A binder for this site on the DUF2000 domain-containing protein from Actinomycetes faces mixed chemistry. Loops, helices and a little strand set charged and polar groups, which are costly to bury without partners, beside aliphatic and aromatic surface.

Target sequence: MKRDLTSSKCVIVVNGELPTGLILNAASVASLTLGQQVPELIGTDVKDADGDVHLGITFIPVPILKSTAEDIARIRREAAADPEAVVVGFSDLAQSCRTYDEYGERMATTSAEELTYASVGIFGTKKMVNRLTGSLPLMR

Starting nanobody: QLQLVESGGGLVQAGGSMRLSCAASGSIRYYSMGWHRQAPGKQRELVAAIGNKYTSYDDSVKGRFTISRDNTKNTVYLQMNSLKVEDTAVYYCARGVGMFDPYTYWGQGTQVTVSS

Co-folded model of the target and the binder:
Amino acid sequence: MKRDLTSSKCVIVVNGELPTGLILNAASVASLTLGQQVPELIGTDVKDADGDVHLGITFIPVPILKSTAEDIARIRREAAADPEAVVVGFSDLAQSCRTYDEYGERMATTSAEELTYASVGIFGTKKMVNRLTGSLPLMR
Amino acid sequence: QLQLVESGGGLVQAGGSMRLSCAASGSIRYYSMGWHRQAPGKQRELVAAIGNKYTSYDDSVKGRFTISRDNTKNTVYLQMNSLKVEDTAVYYCARGVGMFDPYTYWGQGTQVTVSS
Repeated sequence: MKRDLTSSKCVIVVNGELPTGLILNAASVASLTLGQQVPELIGTDVKDADGDVHLGITFIPVPILKSTAEDIARIRREAAADPEAVVVGFSDLAQSCRTYDEYGERMATTSAEELTYASVGIFGTKKMVNRLTGSLPLMR
Repeated sequence: QLQLVESGGGLVQAGGSMRLSCAASGSIRYYSMGWHRQAPGKQRELVAAIGNKYTSYDDSVKGRFTISRDNTKNTVYLQMNSLKVEDTAVYYCARGVGMFDPYTYWGQGTQVTVSS
């Protein structure tokens, strides 16, 4: 499905109580999945003055906002109700697992209402994203 | 630099119990923690891990061992019950044992010897 970037916004919301390294990891994990799910976010490769090629990067902002684990769970749930949104949750459960197999097994016996999140990545309309995240501070 | 110091090891008879402690020099809150062990001539293996809310155990110790944490004391515990001779090993505390942790910090180890 082709995405319209001129009317869209992409944000990452992180749990501000986490240590910095865990925040950076949580934002990175969510961003990788967003890039895969919304490949339109990534621009073309470019050349520098010497002719060397640099791989494409995002060409809209991806602000990192902070909140609490509980507020992130609410934001994820509300964003996921929008059928046009792409929403990626990186749960505390996933962060605690040793392997992806363990993650899959534990998730299969966990209801969504039980989850809290280290981060959530959201791509969607400016209206929806601003409504859900517009009052949140930047992660500093 | 983070330091992890294990204590509580020693000699115990089979069927007995022992509690290991691991004191961290810095915060362990939100980090995954684990206990690993290495028997003579064998590779180091994971015994138990504890994340924020979740614990996991190697099949060989399920029902006998319990990992727990006290984040206010920056301490992780391993309660070992119904000990068997095959539990004899050096036990290591670790921080950063989850699949998203870039580095694992290790303690020096404490010897556990289970005699028949």

All structures and binding outcomes here come from prediction rather than measurement. Each trial mutates the parent sequence, meaning the best design so far. Numbering is sequential along each chain, and residues are the binder's unless assigned to the target.

## Trial 1

Tryptophan in place of Arg29 and alanine in place of Tyr31 give, by the model's reckoning, a far weaker binder than the parent sequence. In CDR1, Arg29 has no steady partner, whereas Tyr31 rests on target Pro19 and Leu22. The variant cannot be placed reliably, perhaps for lack of that ring.

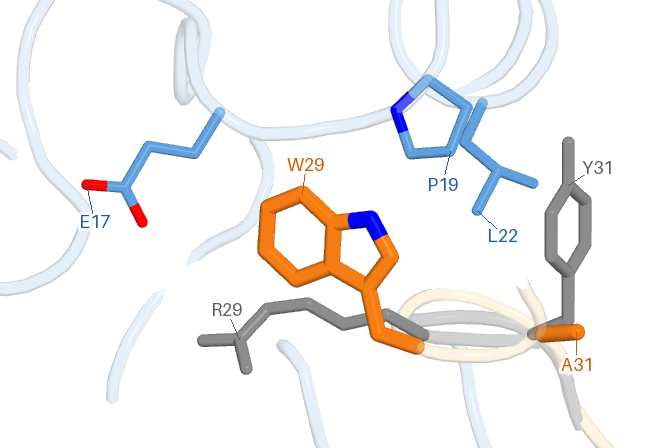
Alanine in place of Tyr31 and tryptophan in place of Arg29, overlaid on the parent pose, with old side chains gray, new ones orange, and target Glu17, Pro19 and Leu22 blue. Throughout, dashed lines are the polar contacts of just the one model drawn; the text goes by what most predictions agree on, which may be fewer bonds.

## Trial 2

With valine in place of Gly51, glutamate in place of Gly98 and isoleucine in place of Phe100, predicted affinity falls behind the parent's. The glycines graze target residues 96–98, and Phe100 meets target Val29, Phe90 and Ala94. The new pose is uncertain, but crowding or lost aromatic packing could contribute.

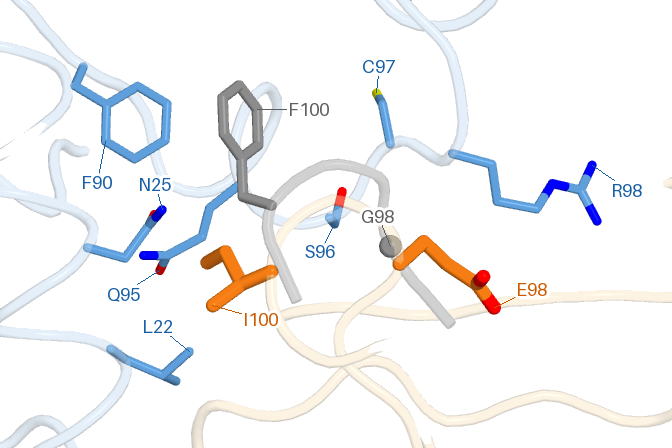
Isoleucine in place of Phe100 and glutamate in place of Gly98, with target Phe90, Cys97 and Arg98.

## Trial 3

A variant with threonine in place of Lys53, tryptophan in place of Tyr54 and leucine in place of Phe100 is expected to bind far less avidly. Lys53 makes only glancing contact, but Tyr54 lies against target Leu93 and Arg106. Reshaping both aromatic side chains may explain why no clear pose emerges.

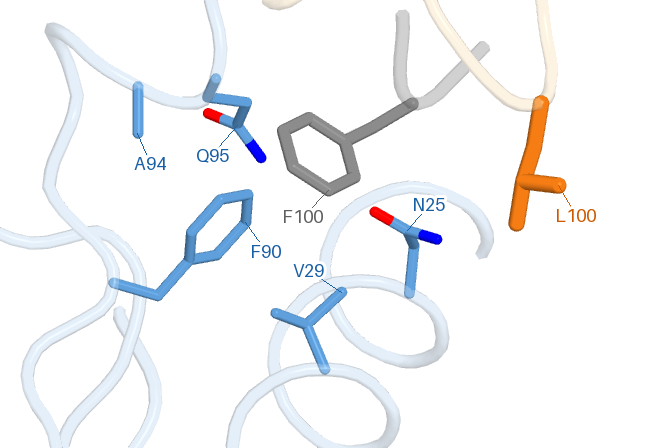
Leucine in place of Phe100, overlaid on the parent pose, with target Val29, Phe90 and Ala94.

## Trial 4

Tryptophan in place of Val97, phenylalanine in place of Met99 and alanine in place of Pro102 make a stronger predicted binder, which becomes the parent sequence. The pose shifts. Whereas Val97 only brushes target Arg98, Trp97 covers target Gly21, Leu22 and Asn25. Phe99 settles on target Phe90 and Ala94. Phe100 leaves target Val29 and Phe90 for Met99's former role, bonding backbone to backbone with target Cys97 and lying along target residues 97–100.

New hydrogen bonds join Tyr30 and Ser32 to target Gln95, and Asn52 to target Asp92, while position 102 still has no steady contact. Fuller nonpolar burial by CDR3 plausibly helps, although no single mutation can be credited.

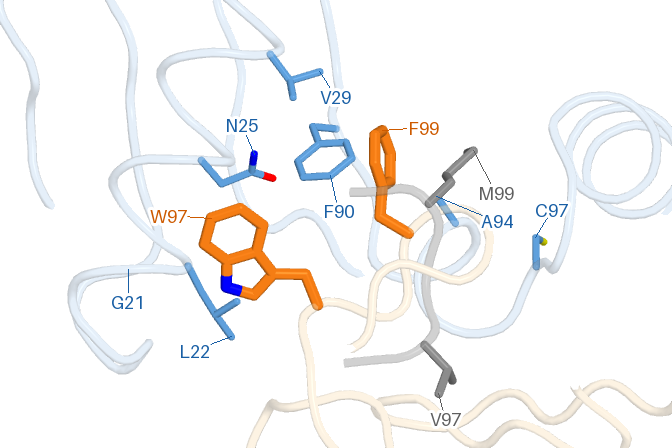
Phenylalanine in place of Met99 and tryptophan in place of Val97, with target Leu22, Asn25, Phe90 and Ala94.

## Trial 5

With phenylalanine in place of Tyr30, isoleucine in place of Thr55 and lysine in place of Ser56, computed affinity comes out far behind. Parent hydrogen bonds link Tyr30 to target Glu17, position 55 through backbone to target Arg106, and Ser56 to target Ser96, Arg98 and Glu102. Removing hydroxyls and adding positive charge near arginine may be why the pose is unresolved.

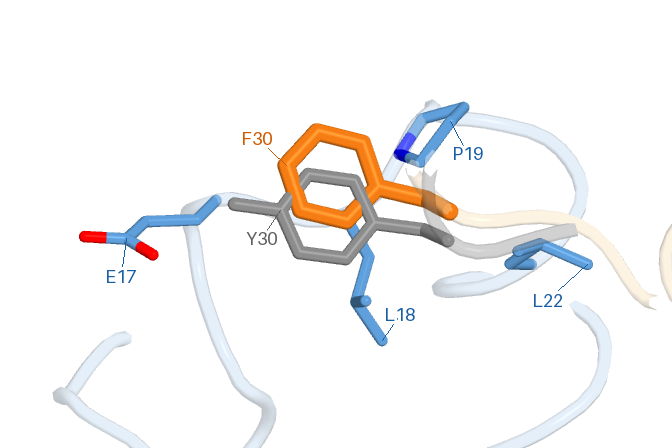
Phenylalanine in place of Tyr30, overlaid on the parent pose, with target Glu17, Leu18 and Pro19.

## Trial 6

Arginine in place of Thr55 and asparagine in place of Ser56 are expected to make binding far less avid. No dependable pose results. The new arginine may repel target Arg106, and asparagine may not fit the hydrogen bonds around serine's compact hydroxyl.

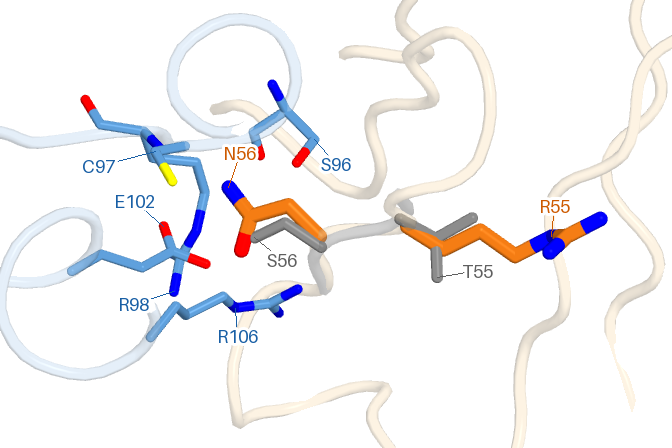
Asparagine in place of Ser56 and arginine in place of Thr55, overlaid on the parent pose, with target Arg98, Glu102 and Arg106.

## Trial 7

Leucine in place of Gly51, arginine in place of Lys53 and phenylalanine in place of Gly98 yield a far weaker modelled binder. Lys53 bonds to the backbone of target Glu114, and both glycines skim target Gln95. Their positions may lack room for bulk, though the variant's placement is too uncertain to tell.

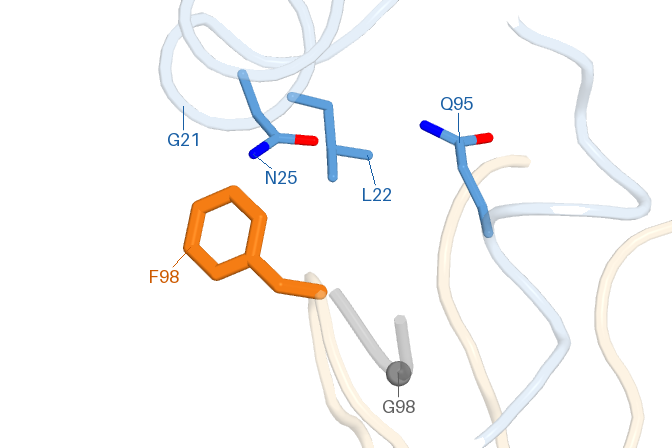
Phenylalanine in place of Gly98, with target Leu22, Asn25 and Gln95.

## Trial 8

With arginine in place of Asn52, threonine in place of Ser56 and valine in place of Trp97, predicted affinity trails far behind. The pose is indeterminate. Arginine complements target Asp92 in charge but may overshoot Asn52's hydrogen bond to it. Threonine may crowd serine's polar partners, and valine offers target Leu22 and Asn25 less surface.

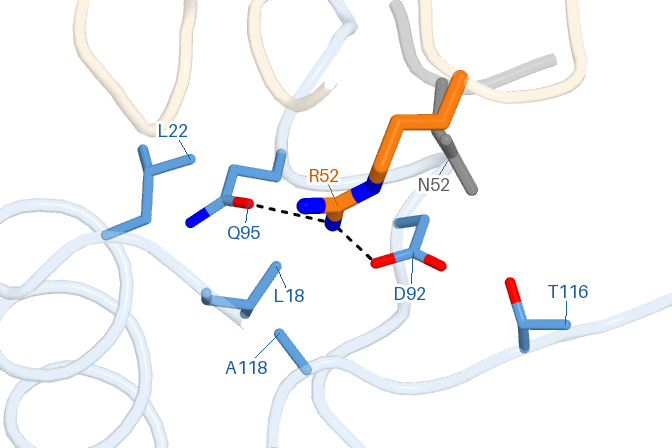
Arginine in place of Asn52, with target Asp92 and Gln95.

## Trial 9

A variant with tyrosine in place of Gly51, asparagine in place of Tyr54 and glutamate in place of Ser56 is predicted to bind much less avidly. It finds no convincing pose, lacking the ring that covers target Asp92 and Leu93. Bulk beside target Ser96 and negative charge near target Glu102 could also interfere.

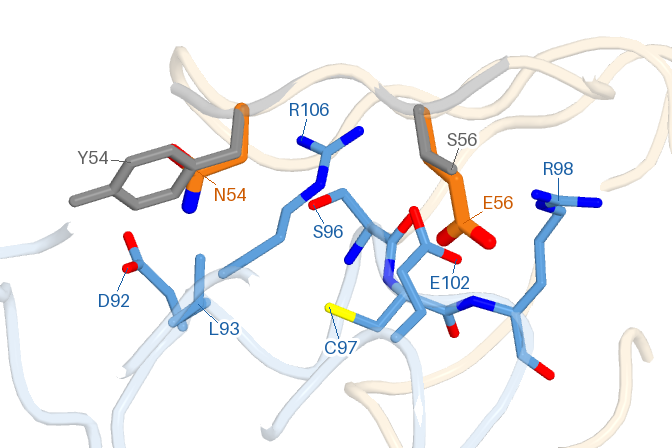
Asparagine in place of Tyr54 and glutamate in place of Ser56, overlaid on the parent pose, with target Leu93 and Glu102.

## Trial 10

Lysine in place of Arg29, tyrosine in place of Ser32 and leucine in place of Tyr54 give a much weaker computed binder. Its orientation is unclear. Arg29 scarcely reaches target Pro19, but Ser32 sits against target Gln95, where tyrosine may not fit. Leucine may also cover target Leu93 less well than a flat ring.

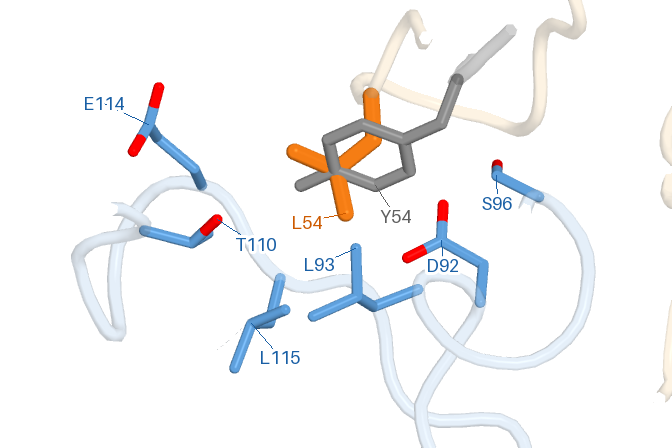
Leucine in place of Tyr54, with target Asp92 and Leu93.

## Trial 11

With aspartate in place of Ser56 and serine in place of Asp58, modelled affinity comes out far behind. Net charge is unchanged, yet no reliable pose remains. The exchange removes Asp58's salt bridge to target Arg98 and would put a carboxylate beside target Glu102, suggesting that the charge's location matters.

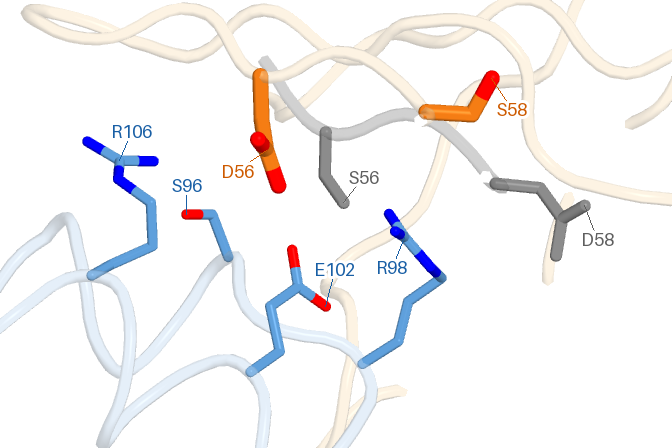
Aspartate in place of Ser56 and serine in place of Asp58, with target Arg98 and Glu102.

## Trial 12

Glutamate in place of Lys53, tyrosine in place of Phe99 and serine in place of Tyr103 are expected to make binding much less avid. The binder's Tyr103 merely grazes target Gln95. Glutamate cannot donate lysine's hydrogen bond, and tyrosine may bury a hydroxyl against target Phe90 and Ala94, though no trustworthy pose confirms this.

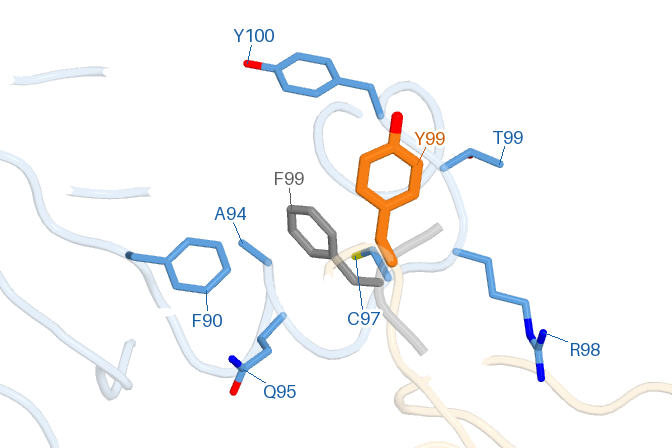
Tyrosine in place of Phe99, with target Phe90 and Ala94.

## Trial 13

Histidine in place of Asn52, glutamine in place of Asp58 and valine in place of Phe100 produce, by the model's reckoning, a far weaker binder. Its placement is doubtful. Histidine may disturb the bond to target Asp92, glutamine cannot form a salt bridge with target Arg98, and valine probably cannot span target Ala94, Tyr100 and Tyr103 as phenylalanine does.

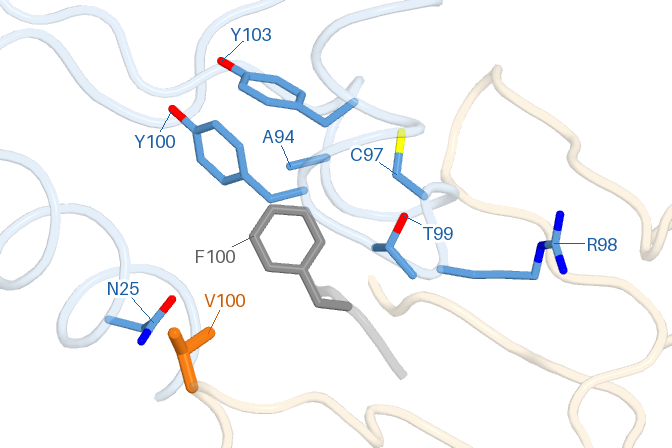
Valine in place of Phe100, overlaid on the parent pose, with target Ala94, Tyr100 and Tyr103.

## Trial 14

With tyrosine in place of Ser32, histidine in place of Asn52 and phenylalanine in place of Tyr54, predicted affinity falls far behind. Phenylalanine keeps the ring but lacks the hydroxyl that bonds to the backbone of target Glu114. Crowding near target Gln95 and Asp92 could also account for the unsettled pose.

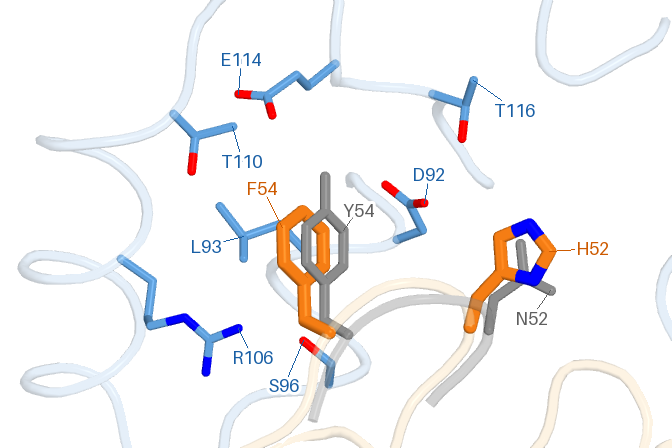
Phenylalanine in place of Tyr54 and histidine in place of Asn52, with target Asp92, Leu93 and Glu114.

## Trial 15

The variant with alanine in place of Ser32 is expected to bind more avidly and becomes the parent sequence. Alanine gives up a hydrogen bond to the backbone of target Gln95 but stays against that residue. Backbone hydrogen bonds appear between Asn52 and target Gln95, and between Tyr54 and target Ser96.

Tyr54 also trades its bond to target Glu114 for contact with target Arg106, while Asn52 and Trp97 lose their packing against target Asp92 and Asn25, respectively. The smaller side chain may let CDR2 seat more favorably.

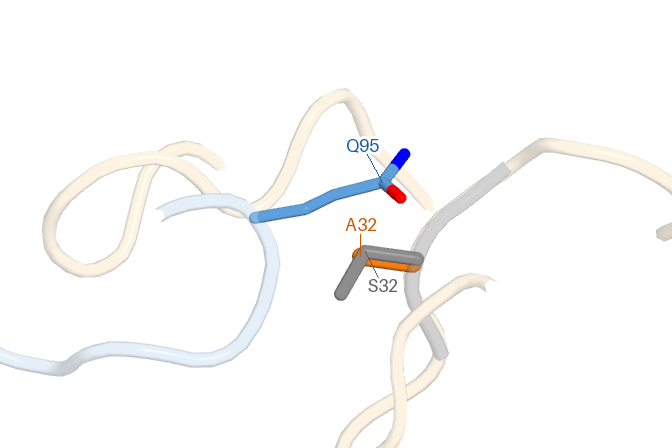
Alanine in place of Ser32, with target Gln95.

## Trial 16

Tyrosine in place of Lys53, aspartate in place of Tyr54 and serine in place of Trp97 make a far weaker predicted binder. Lys53 bonds to target Glu114 and Thr116, Tyr54 covers target Leu93 and Arg106, and Trp97 covers target Gly21 and Leu22. Small polar replacements for those rings probably sacrifice packing, and no firm pose survives.

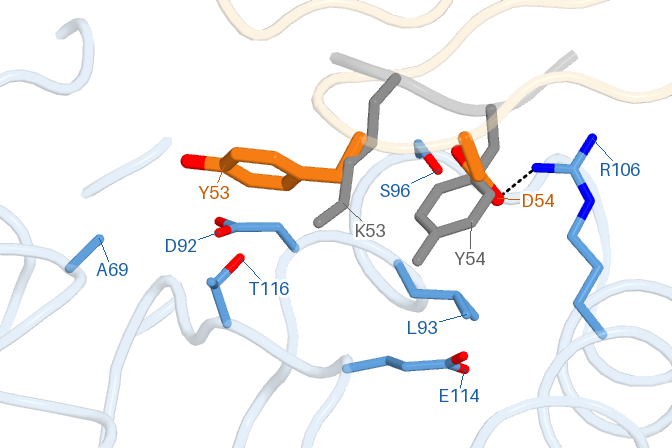
Aspartate in place of Tyr54 and tyrosine in place of Lys53, with target Leu93, Arg106 and Glu114.

## Trial 17

With serine in place of Ala32, threonine in place of Asn52 and serine in place of Trp97, computed affinity lags far behind. The complex is poorly defined. Besides the reversal of a favorable mutation, threonine may fall short of target Asp92, and Ser97 offers target Leu22 little nonpolar surface.

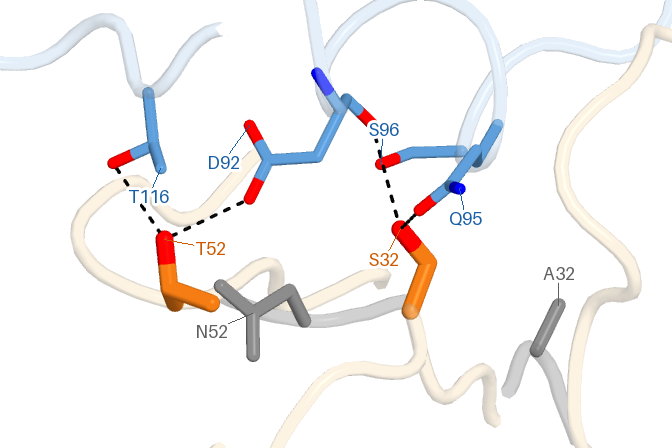
Threonine in place of Asn52 and serine in place of Ala32, with target Asp92 and Gln95.

## Trial 18

The variant with leucine in place of Thr55 and leucine in place of Trp97 is predicted to bind more avidly, and both mutations are kept. Leu55 retains the backbone hydrogen bond to target Arg106, while Leu97 meets target Asn25 instead of target Gly21 and Leu22. Ser56 gains packing against target Ser96, but Lys53 loses its bond to target Thr116 and Tyr54 leaves target Arg106. These exchanges do not clearly explain the gain, and neither leucine is tested alone.

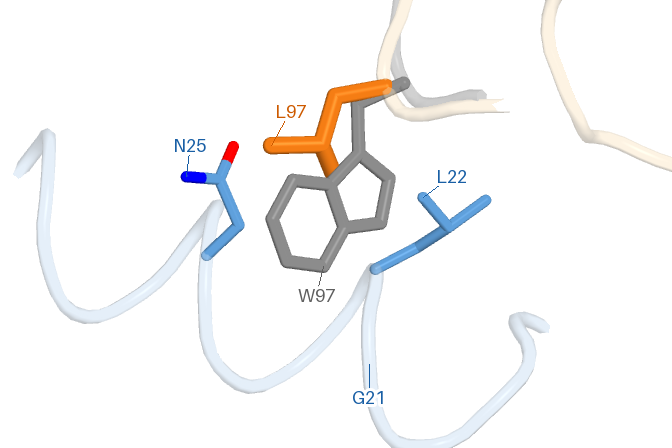
Leucine in place of Trp97, with target Gly21, Leu22 and Asn25.

## The resulting design

The best design comes from trial 18: QLQLVESGGGLVQAGGSMRLSCAASGSIRYYAMGWHRQAPGKQRELVAAIGNKYLSYDDSVKGRFTISRDNTKNTVYLQMNSLKVEDTAVYYCARGLGFFDAYTYWGQGTQVTVSS

It differs from the start by Ala32, Leu55, Leu97, Phe99 and Ala102. Its predicted binding is far better, and its interface is modelled with moderate confidence.

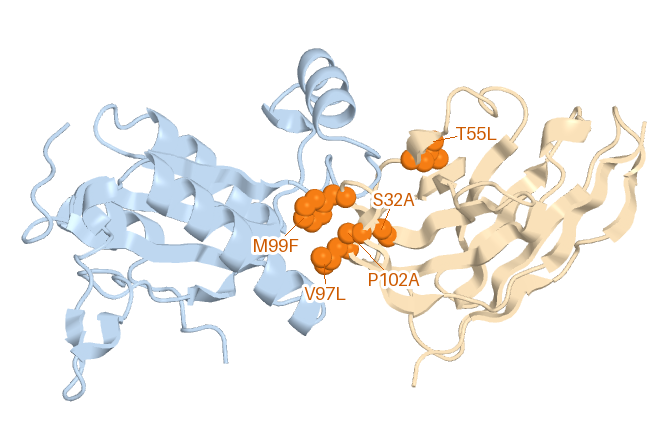
The final complex, with the target pale blue, the binder pale orange and side chains that differ from the start as orange spheres.

The predictions favor a hydrophobic CDR3, with Phe99 against target Phe90 and Ala94, Phe100 against target Tyr100 and Tyr103, and their backbones bonded to target Gln95 and Cys97. Position 97 suits a sizeable nonpolar residue, leucine or tryptophan. In CDR1, they favor Tyr30 and Tyr31 around target Pro19, and a small alanine at 32 against target Gln95.

In CDR2, the favored pattern is more polar: Asn52 beside target Gln95, Lys53 donating to the backbone of target Glu114, Tyr54 over target Leu93, Ser56 bonded to target Glu102, and Asp58 paired with target Arg98. The predictions argue against enlarging Gly51, Gly98 or position 32, replacing Ser56 or Asp58, and removing the rings at 31, 54 or 100. Because every losing variant combines mutations, each of these cautions remains an inference.